# Tuning a minibinder against a RelE/ParE toxin

The target was a bacterial toxin of the RelE/ParE family, from a type II toxin-antitoxin system. Its binding site lay mostly on helices, with a short stretch of strand, and mixed greasy side chains with polar and charged ones.

Target sequence: MSIVVKLTDRAHYDLQEIESYSLQRWGRKTANRYLEDIQTVLSLLQEKPDLLRHDPNISTPFKFYRVREHFLICTELEGVLVILTIKHGQLDLPSRILELEPTLLQEADLLHQRLEAAEKKRNRHPPQEISICRTGTCA

The starting binder was a 70-residue miniprotein: SERREELEEEIEEFLDELARRAREEGANFIISYSLKGNSLMILGKSTPKSKEVKDEIADEFKEFIEELLA

The two are predicted to dock like this:
């Protein structure tokens, strides 16, 4: 059973910055490939979250995984892999993450609360697909 | 405010629905939306088929969010 992957608002913004930087530096084709590599890693972690690693030099509940020149900083909350932030690799990255820890934890908790509220609605009233065939979907 | 929290919950429900429908069409997308930045990101491989699904999802989300925020 694969874990659900969700991004915080911060991680979303980080992806936009990565896309913008990559686009300006390398062009659209390479930027798309970079984002596809990130998605590939997220899909891998969805199936194998035990590939995530704790940093040995700091005490934090966060786990790290490298993709290209960036690190995914993640935490697992009740069956959800929450992507907290995506940061360029730097010498003092673990220390900077430790400084952000209270904020990252708060952001993860808020996201998790949203997801739980949405799940309760779905479970209480599982959508019978209003399959109005949207013929605009090339049907 | 309570209004914002309700919007974010409806958005999360819709994103989950879109991801599920994409998966039924063979596209494994991770979909993220920022209300503050009003931006949608759809992460997934770019094939001719998945591009059609991605465009379809983007159009549906645009209609949803415009109605929700109206």
């Amino acid at each position: 059973m694969s874990i659900v992957v969700k991004l915080t608002d911060r991680a979303h913004y980080d992806l936009q910055e990565i896309e913008s930087y990559s686009l300006q530096r390398w062009g659209r084709k390479t930027a798309n490939r970079y984002l596809e590599d990130i998605q590939t890693v997220l899909s891998l972690l969805q199936e194998k979250p035990d590939l995530l690693r704790h940093d040995p030099n700091i005490s934090t509940p966060f786990k790290f995984y490298r993709v290209r020149e960036h690190f995914l900083i993640c935490t697992e909350l009740e069956g959800v892999l929450v992507i907290l932030t995506i940061k360029h690799g730097q010498l003092d990255l673990p220390s900077r993450i430790l400084e952000l820890e209270p904020t990252l934890l708060q952001e993860a908790d808020l996201l998790h609360q949203r997801l739980e509220a949405a799940e309760k609605k779905r479970n209480r009233h599982p959508p019978q697909e209003i399959s109005i065939c949207r013929t605009g979907t090339c049907a | 405010s309570e209004r914002r929290e309700e919007l974010e919950e409806e958005i999360e429900e819709f994103l989950d629905e879109l991801a599920r429908r994409a998966r039924e069409e063979g596209a494994n997308f991770i979909i993220s939306y920022s209300l503050k930045g009003n931006s949608l990101m759809i992460l997934g491989k770019s094939t001719p088929k998945s591009k059609e699904v991605k465009d379809e999802i983007a159009d549906e989300f645009k209609e949803f969010i415009e109605e929700l925020l109206a």

All structures and outcomes described here were computed, and none was measured in an experiment. A script chose the mutations, always in the binder. Each candidate was built on, and compared with, the current lead, which at first was the starting design.

## 1. Ser39 and Glu63

The first candidate had glutamate in place of Ser39 and glutamine in place of Glu63. Ser39, on the second strand, hydrogen-bonded to the target's His12 and Gln16, while Glu63, on the second helix, had no lasting contact.

The pair was predicted to be harmless, and the lead stood. The binder shifted, and Glu39 kept a backbone hydrogen bond to the target's His12 and a bond to Gln16. It also approached the target's Glu19, where like charges may have offset any gain.

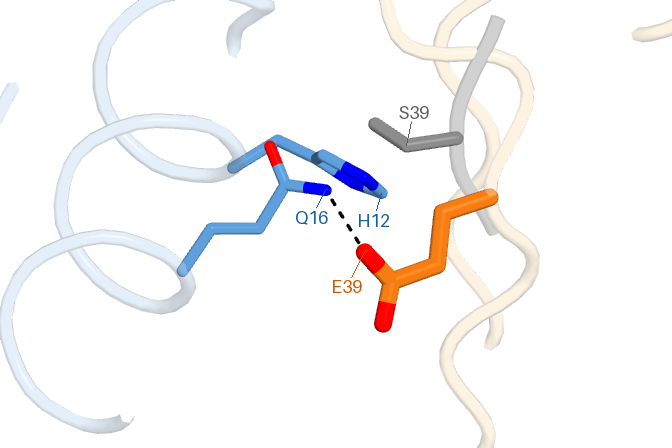
Glutamate in place of Ser39 beside target His12 and Gln16, with the old side chain gray, the new one orange and target residues blue. Dashes in these pictures mark polar contacts in a single prediction; a bond that most other predictions lack is treated as absent in the text.

## 2. Leu43

Next came arginine in place of Leu43, a second-strand residue that rested against the target's Leu15 and Gln39.

Predicted affinity fell sharply, and no reliable binding arrangement emerged. A long, charged side chain probably suited this largely greasy patch poorly.

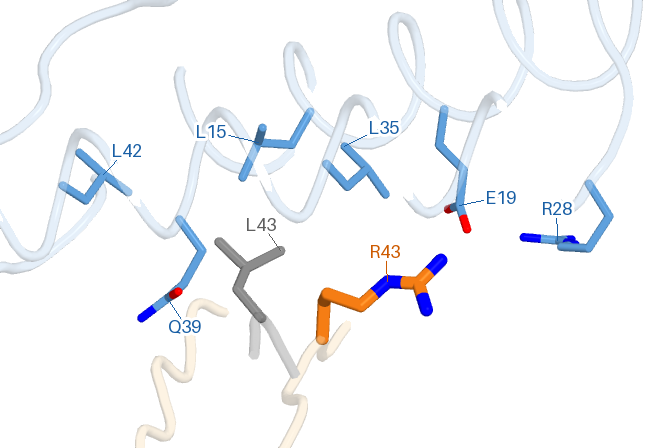
Arginine in place of Leu43, overlaid on the lead's pose near target Leu15, Leu35, Gln39 and Leu42.

## 3. Glu9 and Ile30

This candidate carried valine in place of Glu9 and phenylalanine in place of Ile30. Glu9, on the first helix, lay against the target's Ala117, and Ile30, on the first strand, against its Val5 and Leu42.

The calculation favored it, and it became the current lead. Both new residues kept the old contacts, with Val9 adding the target's Ala118 and Phe30 its Leu7. Either could have helped by covering more nonpolar surface.

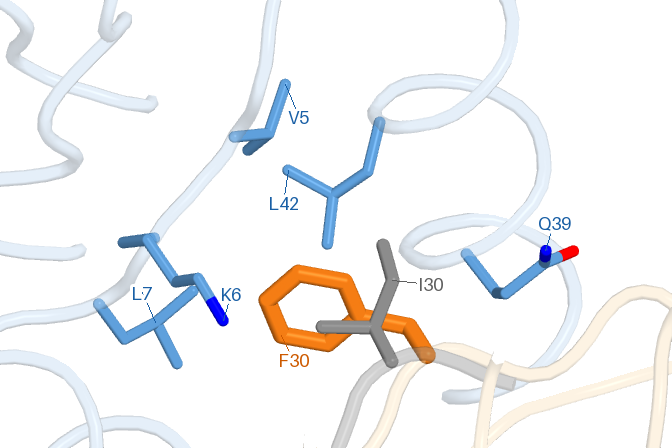
Phenylalanine in place of Ile30 among target Val5, Leu7 and Leu42.

## 4. Phe30 and Glu63

Isoleucine in place of Phe30 was combined with leucine in place of Glu63. The ring had touched the target's Val5, Leu7 and Leu42, and Glu63 had only grazed its Thr137.

The candidate ranked about level, so Phe30 stayed. In a shifted pose, Ile30 lost the target's Leu7, and Leu63 found no steady partner. This hinted that Val9 had supplied much of the earlier gain, although the second mutation blurred the comparison.

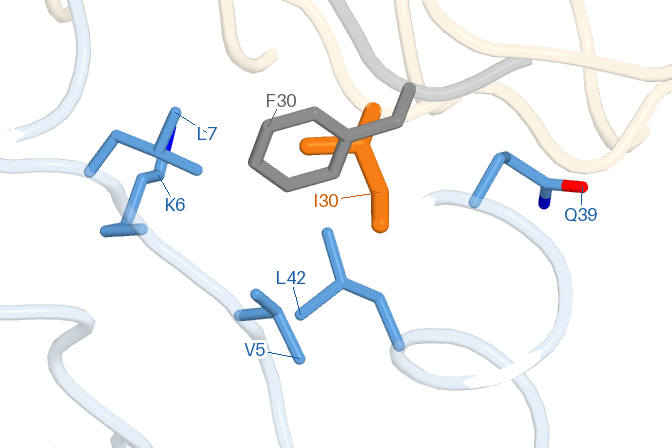
Isoleucine in place of Phe30 near target Val5, Leu7 and Leu42.

## 5. Leu43

Arginine in place of Leu43 was tried on the new lead, where the leucine still met the target's Leu15 and Gln39.

It was strongly disfavored, again without a trustworthy model of the complex. The mutations gained elsewhere had apparently made this patch no more welcoming to a charge.

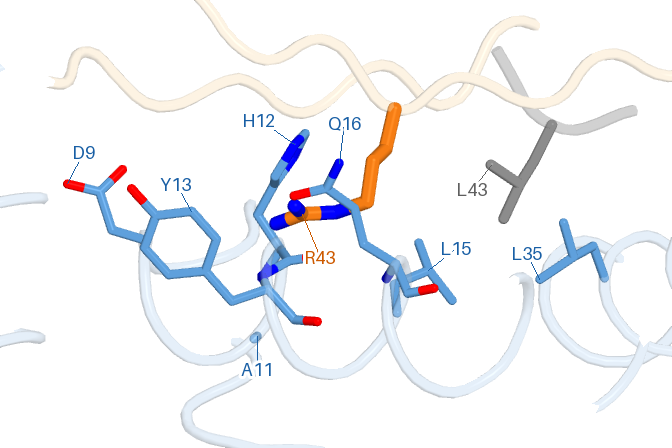
Arginine in place of Leu43, superimposed on the lead's pose near target His12, Leu15 and Leu35.

## 6. Glu12 and Ser34

Here alanine stood in place of both Glu12 and Ser34. Glu12 had formed a salt bridge with the target's Lys6 and leaned on its Leu115. Ser34 had touched the target's His12 and hydrogen-bonded to its Tyr13.

This version was predicted to bind far more weakly, and its position was uncertain. Alanine can make neither polar interaction with its side chain, so either loss might have been responsible.

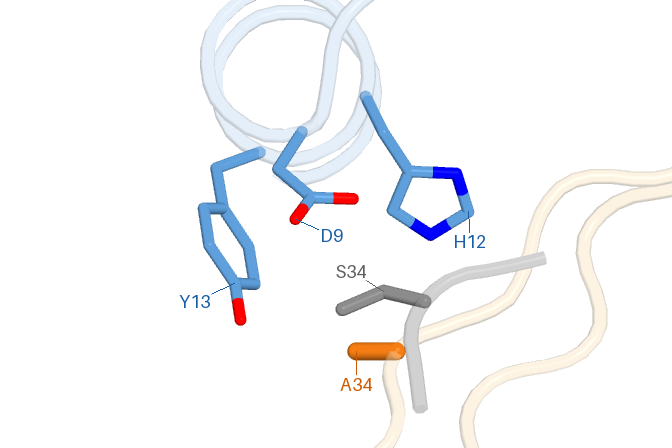
Alanine in place of Ser34, laid onto the lead's pose by target Asp9, His12 and Tyr13.

## 7. Glu63

Lysine in place of Glu63 reversed the charge of a residue that just brushed the target's Thr137.

Predicted affinity hardly moved, and the lead was kept. Lys63 made no persistent contact, suggesting that the position lay outside the working interface.

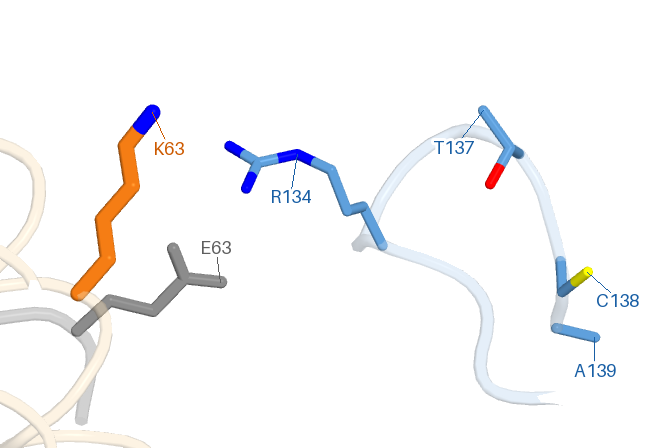
Lysine in place of Glu63 near target Arg134, Thr137 and Cys138.

## 8. Glu12 and Lys36

The mutations were aspartate in place of Glu12 and valine in place of Lys36. Glu12 engaged the target's Lys6 and Leu115, whereas Lys36, in a loop, only skimmed its Tyr13.

The result ranked far worse and could not be placed reliably. Aspartate keeps the charge but is one carbon shorter, so it may have failed to reach the target's Lys6. Valine could equally have disturbed the loop.

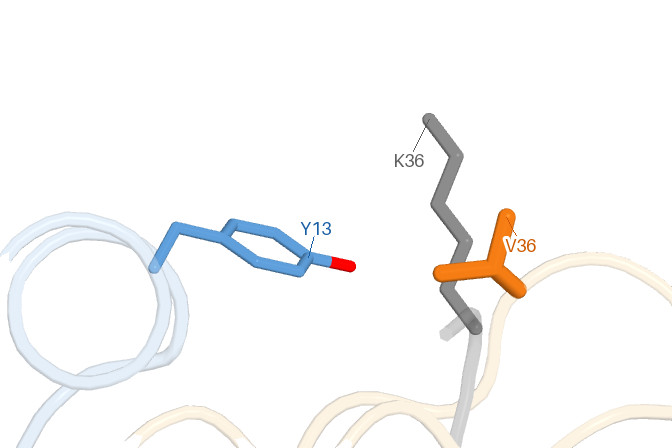
Valine in place of Lys36, overlaid on the lead's pose beside target Tyr13.

## 9. Glu8 and Glu60

This candidate had aspartate in place of Glu8 and proline in place of Glu60. Glu8 lay along the target's Arg114 in a salt bridge, and Glu60 had slight contact with its Thr137.

Together they were predicted to be very harmful. Asp8 kept the salt bridge and Pro60 had no steady contact, so the interface offered little explanation. Proline lacks the backbone hydrogen a helix needs and may have disrupted the binder's second helix.

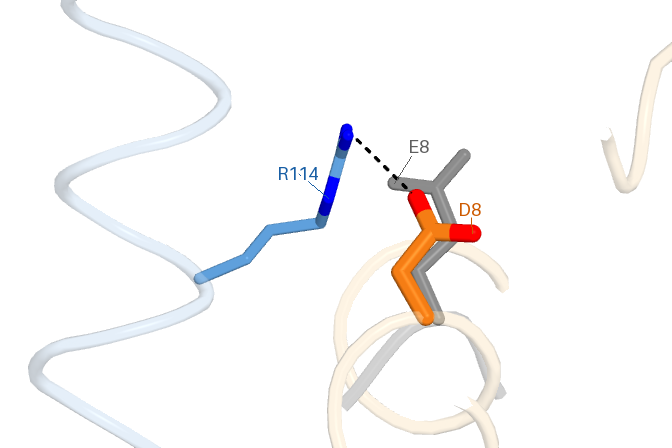
Aspartate in place of Glu8 beside target Arg114.

## 10. Tyr33

Methionine went in place of Tyr33, a first-strand residue that scarcely met the target's His12.

Predicted affinity dropped steeply. Met33 only grazed the target's Asp9 and His12, but the binder moved, losing hydrogen bonds from Asn28 to the target's Ser43 and from the Ser39 backbone to its His12. The tyrosine may have supported the binder's own fold, holding its neighbors in position.

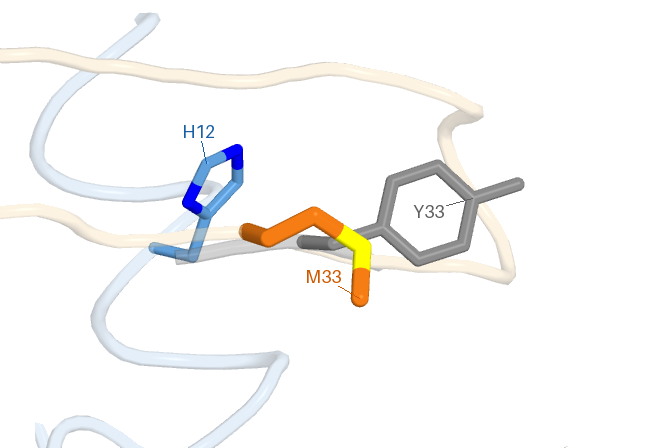
Methionine in place of Tyr33 near target His12.

## 11. Glu13 and Ser39

Lysine in place of Glu13 came with leucine in place of Ser39. Glu13 lightly touched the target's Ala118, Lys121 and Arg122, and Ser39 hydrogen-bonded to its His12 and Gln16.

The calculation heavily disfavored the pair and gave no dependable pose. Lys13 would have brought positive charge to an already positive patch, while Leu39 could make no side-chain hydrogen bonds. Either was a plausible cause.

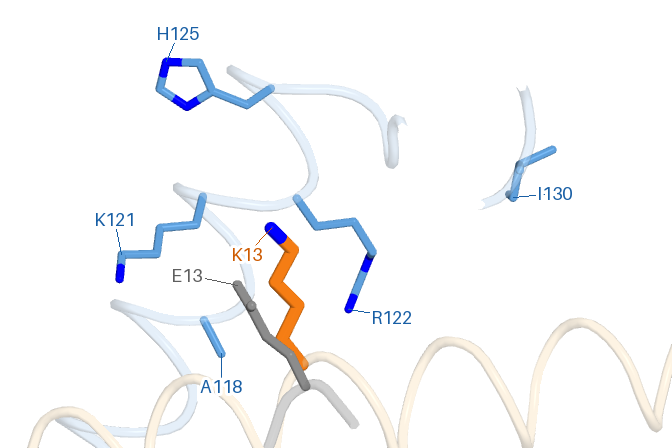
Lysine in place of Glu13 near target Ala118, Lys121 and Arg122.

## 12. Glu12 and Phe30

This time the mutations were methionine in place of Glu12 and tyrosine in place of Phe30. Glu12 had met the target's Lys6 and Leu115, and Phe30 its Val5, Leu7 and Leu42.

Binding was predicted to be much weaker, with no convincing placement. Methionine could not form the salt bridge, and tyrosine added a hydroxyl to a greasy site. Every replacement of Glu12 had now fared badly, though always alongside another mutation.

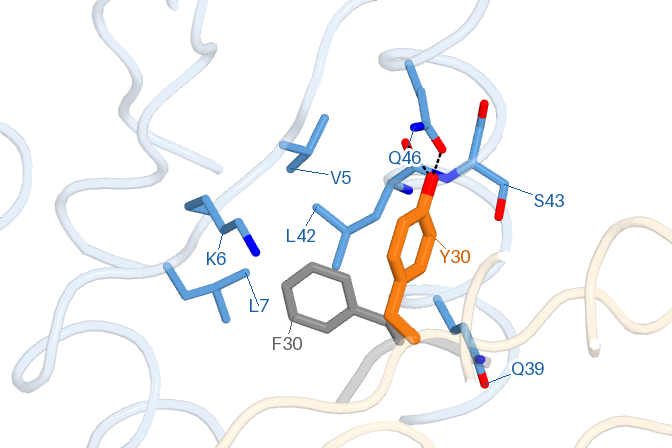
Tyrosine in place of Phe30 among target Val5, Leu7 and Leu42.

## 13. Leu43

Tryptophan in place of Leu43 put a large ring where leucine had contacted the target's Leu15 and Gln39.

The candidate ranked far below the lead. Trp43 kept those partners and also reached the target's Leu7, Leu35 and Leu42, but the binder shifted. The ring was probably too bulky for the original fit, and wider contact did not compensate.

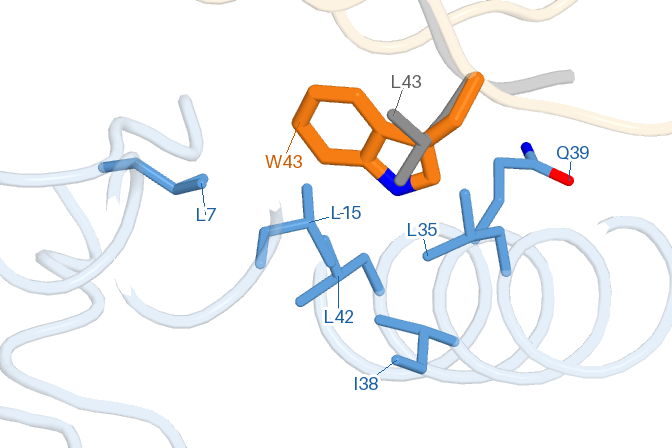
Tryptophan in place of Leu43 amid target Leu7, Leu15, Leu35, Gln39 and Leu42.

## 14. Glu13

Leucine was put in place of Glu13, which made only glancing contact with the target's Ala118, Lys121 and Arg122.

Predicted affinity rose, making this the current lead. Leu13 settled against those same residues. Elsewhere, Glu12 gained a salt bridge to the target's Arg114, and Ser46 a hydrogen bond to its Glu36. Lysine and arginine have nonpolar stems beneath their charged tips, and leucine probably covered these better than glutamate had.

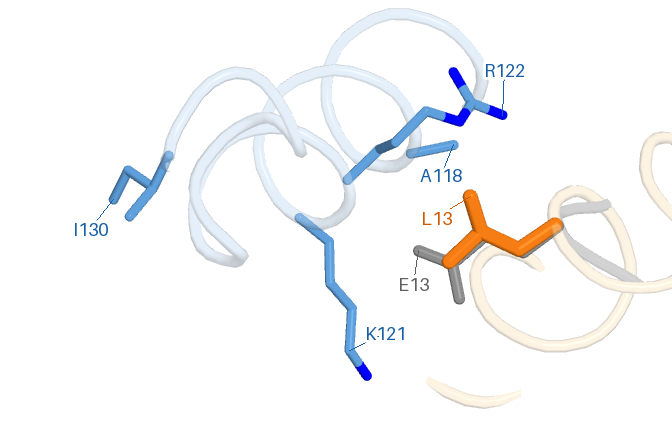
Leucine in place of Glu13 beside target Ala118, Lys121 and Arg122.

## 15. Glu63

This candidate had arginine in place of Glu63, which had no regular partner on the target.

The calculation was indifferent, and the lead remained. Arg63 also stayed clear of the target, consistent with the tolerance of glutamine, leucine and lysine here.

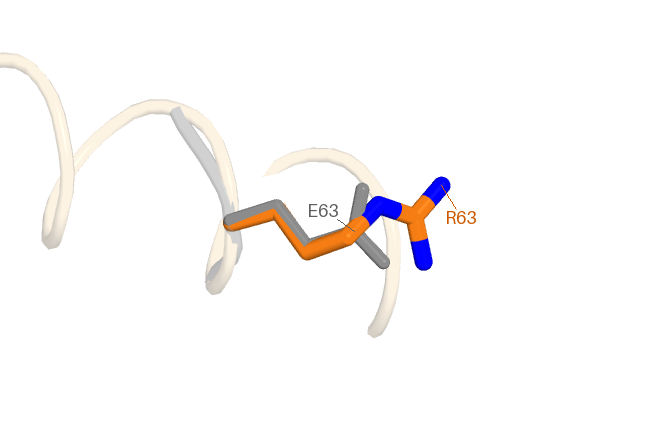
Arginine in place of Glu63, with no target residue near enough to draw.

## 16. Leu13 and Gly44

Methionine in place of Leu13 was paired with tyrosine in place of Gly44. Leu13 sat against the target's Ala118, Lys121 and Arg122, and Gly44, in a loop, lay just within reach of its Glu36 and Gln39.

The combination was predicted to be severely harmful, and its binding mode was unresolved. Methionine was the milder substitution, so crowding or backbone strain from Tyr44 seemed likelier, although neither was tested alone.

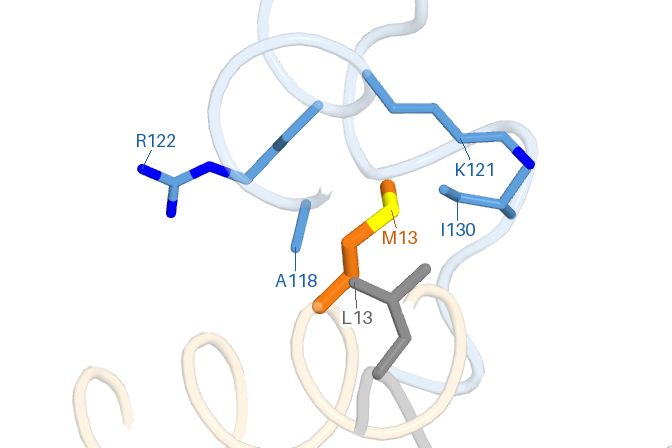
Methionine in place of Leu13 near target Ala118, Lys121 and Arg122.

## 17. Glu10 and Phe30

The mutations were tyrosine in place of Glu10 and methionine in place of Phe30. Glu10 formed a salt bridge with the target's Lys121, and Phe30 now touched its Val5, Gln39 and Leu42.

The ranking was essentially unchanged, and neither was adopted. Tyr10 lay against the target's Lys121 and hydrogen-bonded to it, while Met30 contacted its Val5, Leu7 and Leu42. Each seemed to offer a comparable substitute for the interactions it replaced.

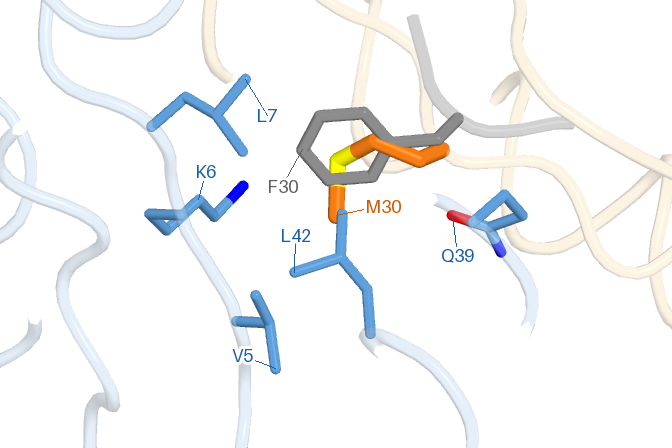
Methionine in place of Phe30 among target Val5, Leu7 and Leu42.

## 18. Glu8 and Asp16

Aspartate in place of Glu8 and glutamate in place of Asp16 altered length without altering charge. Glu8 paired with the target's Arg114, near its like-charged Asp9, and Asp16 with its Lys6 and Arg122.

The candidate was predicted to bind more weakly. All these salt bridges survived, so the contacts did not explain the decline. Their geometry may have been poorer.

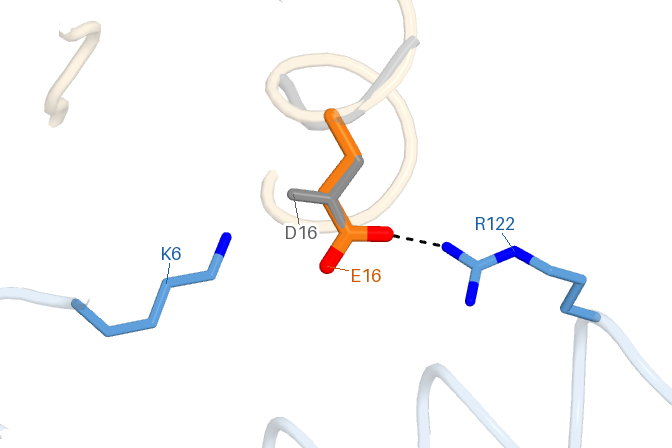
Glutamate in place of Asp16 beside target Lys6 and Arg122.

## 19. Leu43

Threonine in place of Leu43 brought a smaller, polar residue to the contact with the target's Leu15 and Gln39.

It ranked much worse, leaving no credible pose. Threonine probably covered too little of the greasy patch. Taken with arginine and tryptophan, it suggested that both size and nonpolar character mattered here.

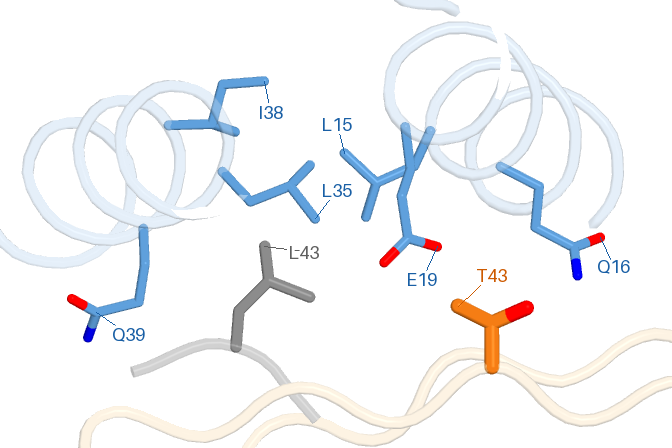
Threonine in place of Leu43, laid onto the lead's pose near target Leu15, Leu35 and Gln39.

## What the predictions favored

The best design was candidate 14, with valine in place of Glu9, leucine in place of Glu13 and phenylalanine in place of Ile30. It ranked far above the start, and its interface was predicted with confidence.

Final sequence: SERREELEVEIELFLDELARRAREEGANFFISYSLKGNSLMILGKSTPKSKEVKDEIADEFKEFIEELLA

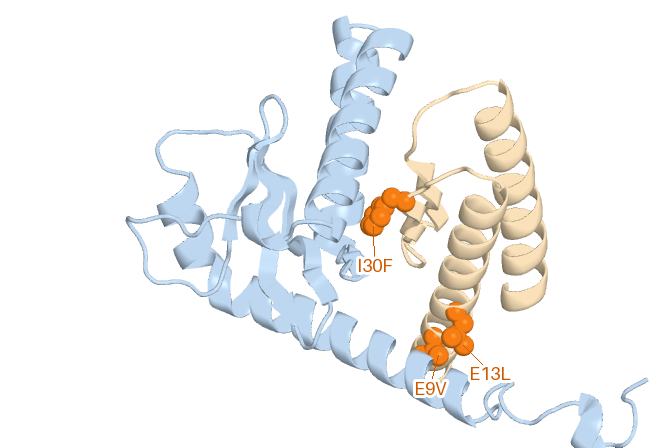
The whole final complex, with the target pale blue, the binder pale orange and the side chains that differ from the start shown as orange spheres.

On the binder's first helix, the predictions favored nonpolar residues set among acidic ones. Val9 and Leu13 covered the target's Ala117, Ala118 and the stems of Lys121 and Arg122, with the clearest evidence for Leu13. Around them, Glu8, Glu12 and Asp16 paired with the target's Lys6, Arg114 and Arg122, and candidates that changed their length or charge ranked worse, though none was mutated alone. Binder position 10 appeared to accept either glutamate or tyrosine against the target's Lys121.

On the strands, the predictions favored leucine at binder position 43 against the target's Leu15, over charged, bulky or small polar alternatives. Position 30 accepted phenylalanine, isoleucine or methionine against the target's Val5 and Leu42. The binder's Ser32, Ser34 and Ser39 surrounded the target's His12, with Met41 alongside, and position 39 seemed to need a side chain capable of hydrogen bonding.

Binder position 63 made little difference. The predictions argued against disturbing Leu43 or Tyr33 and, less certainly, against positive charge at position 13, bulk at position 44 and proline in the second helix.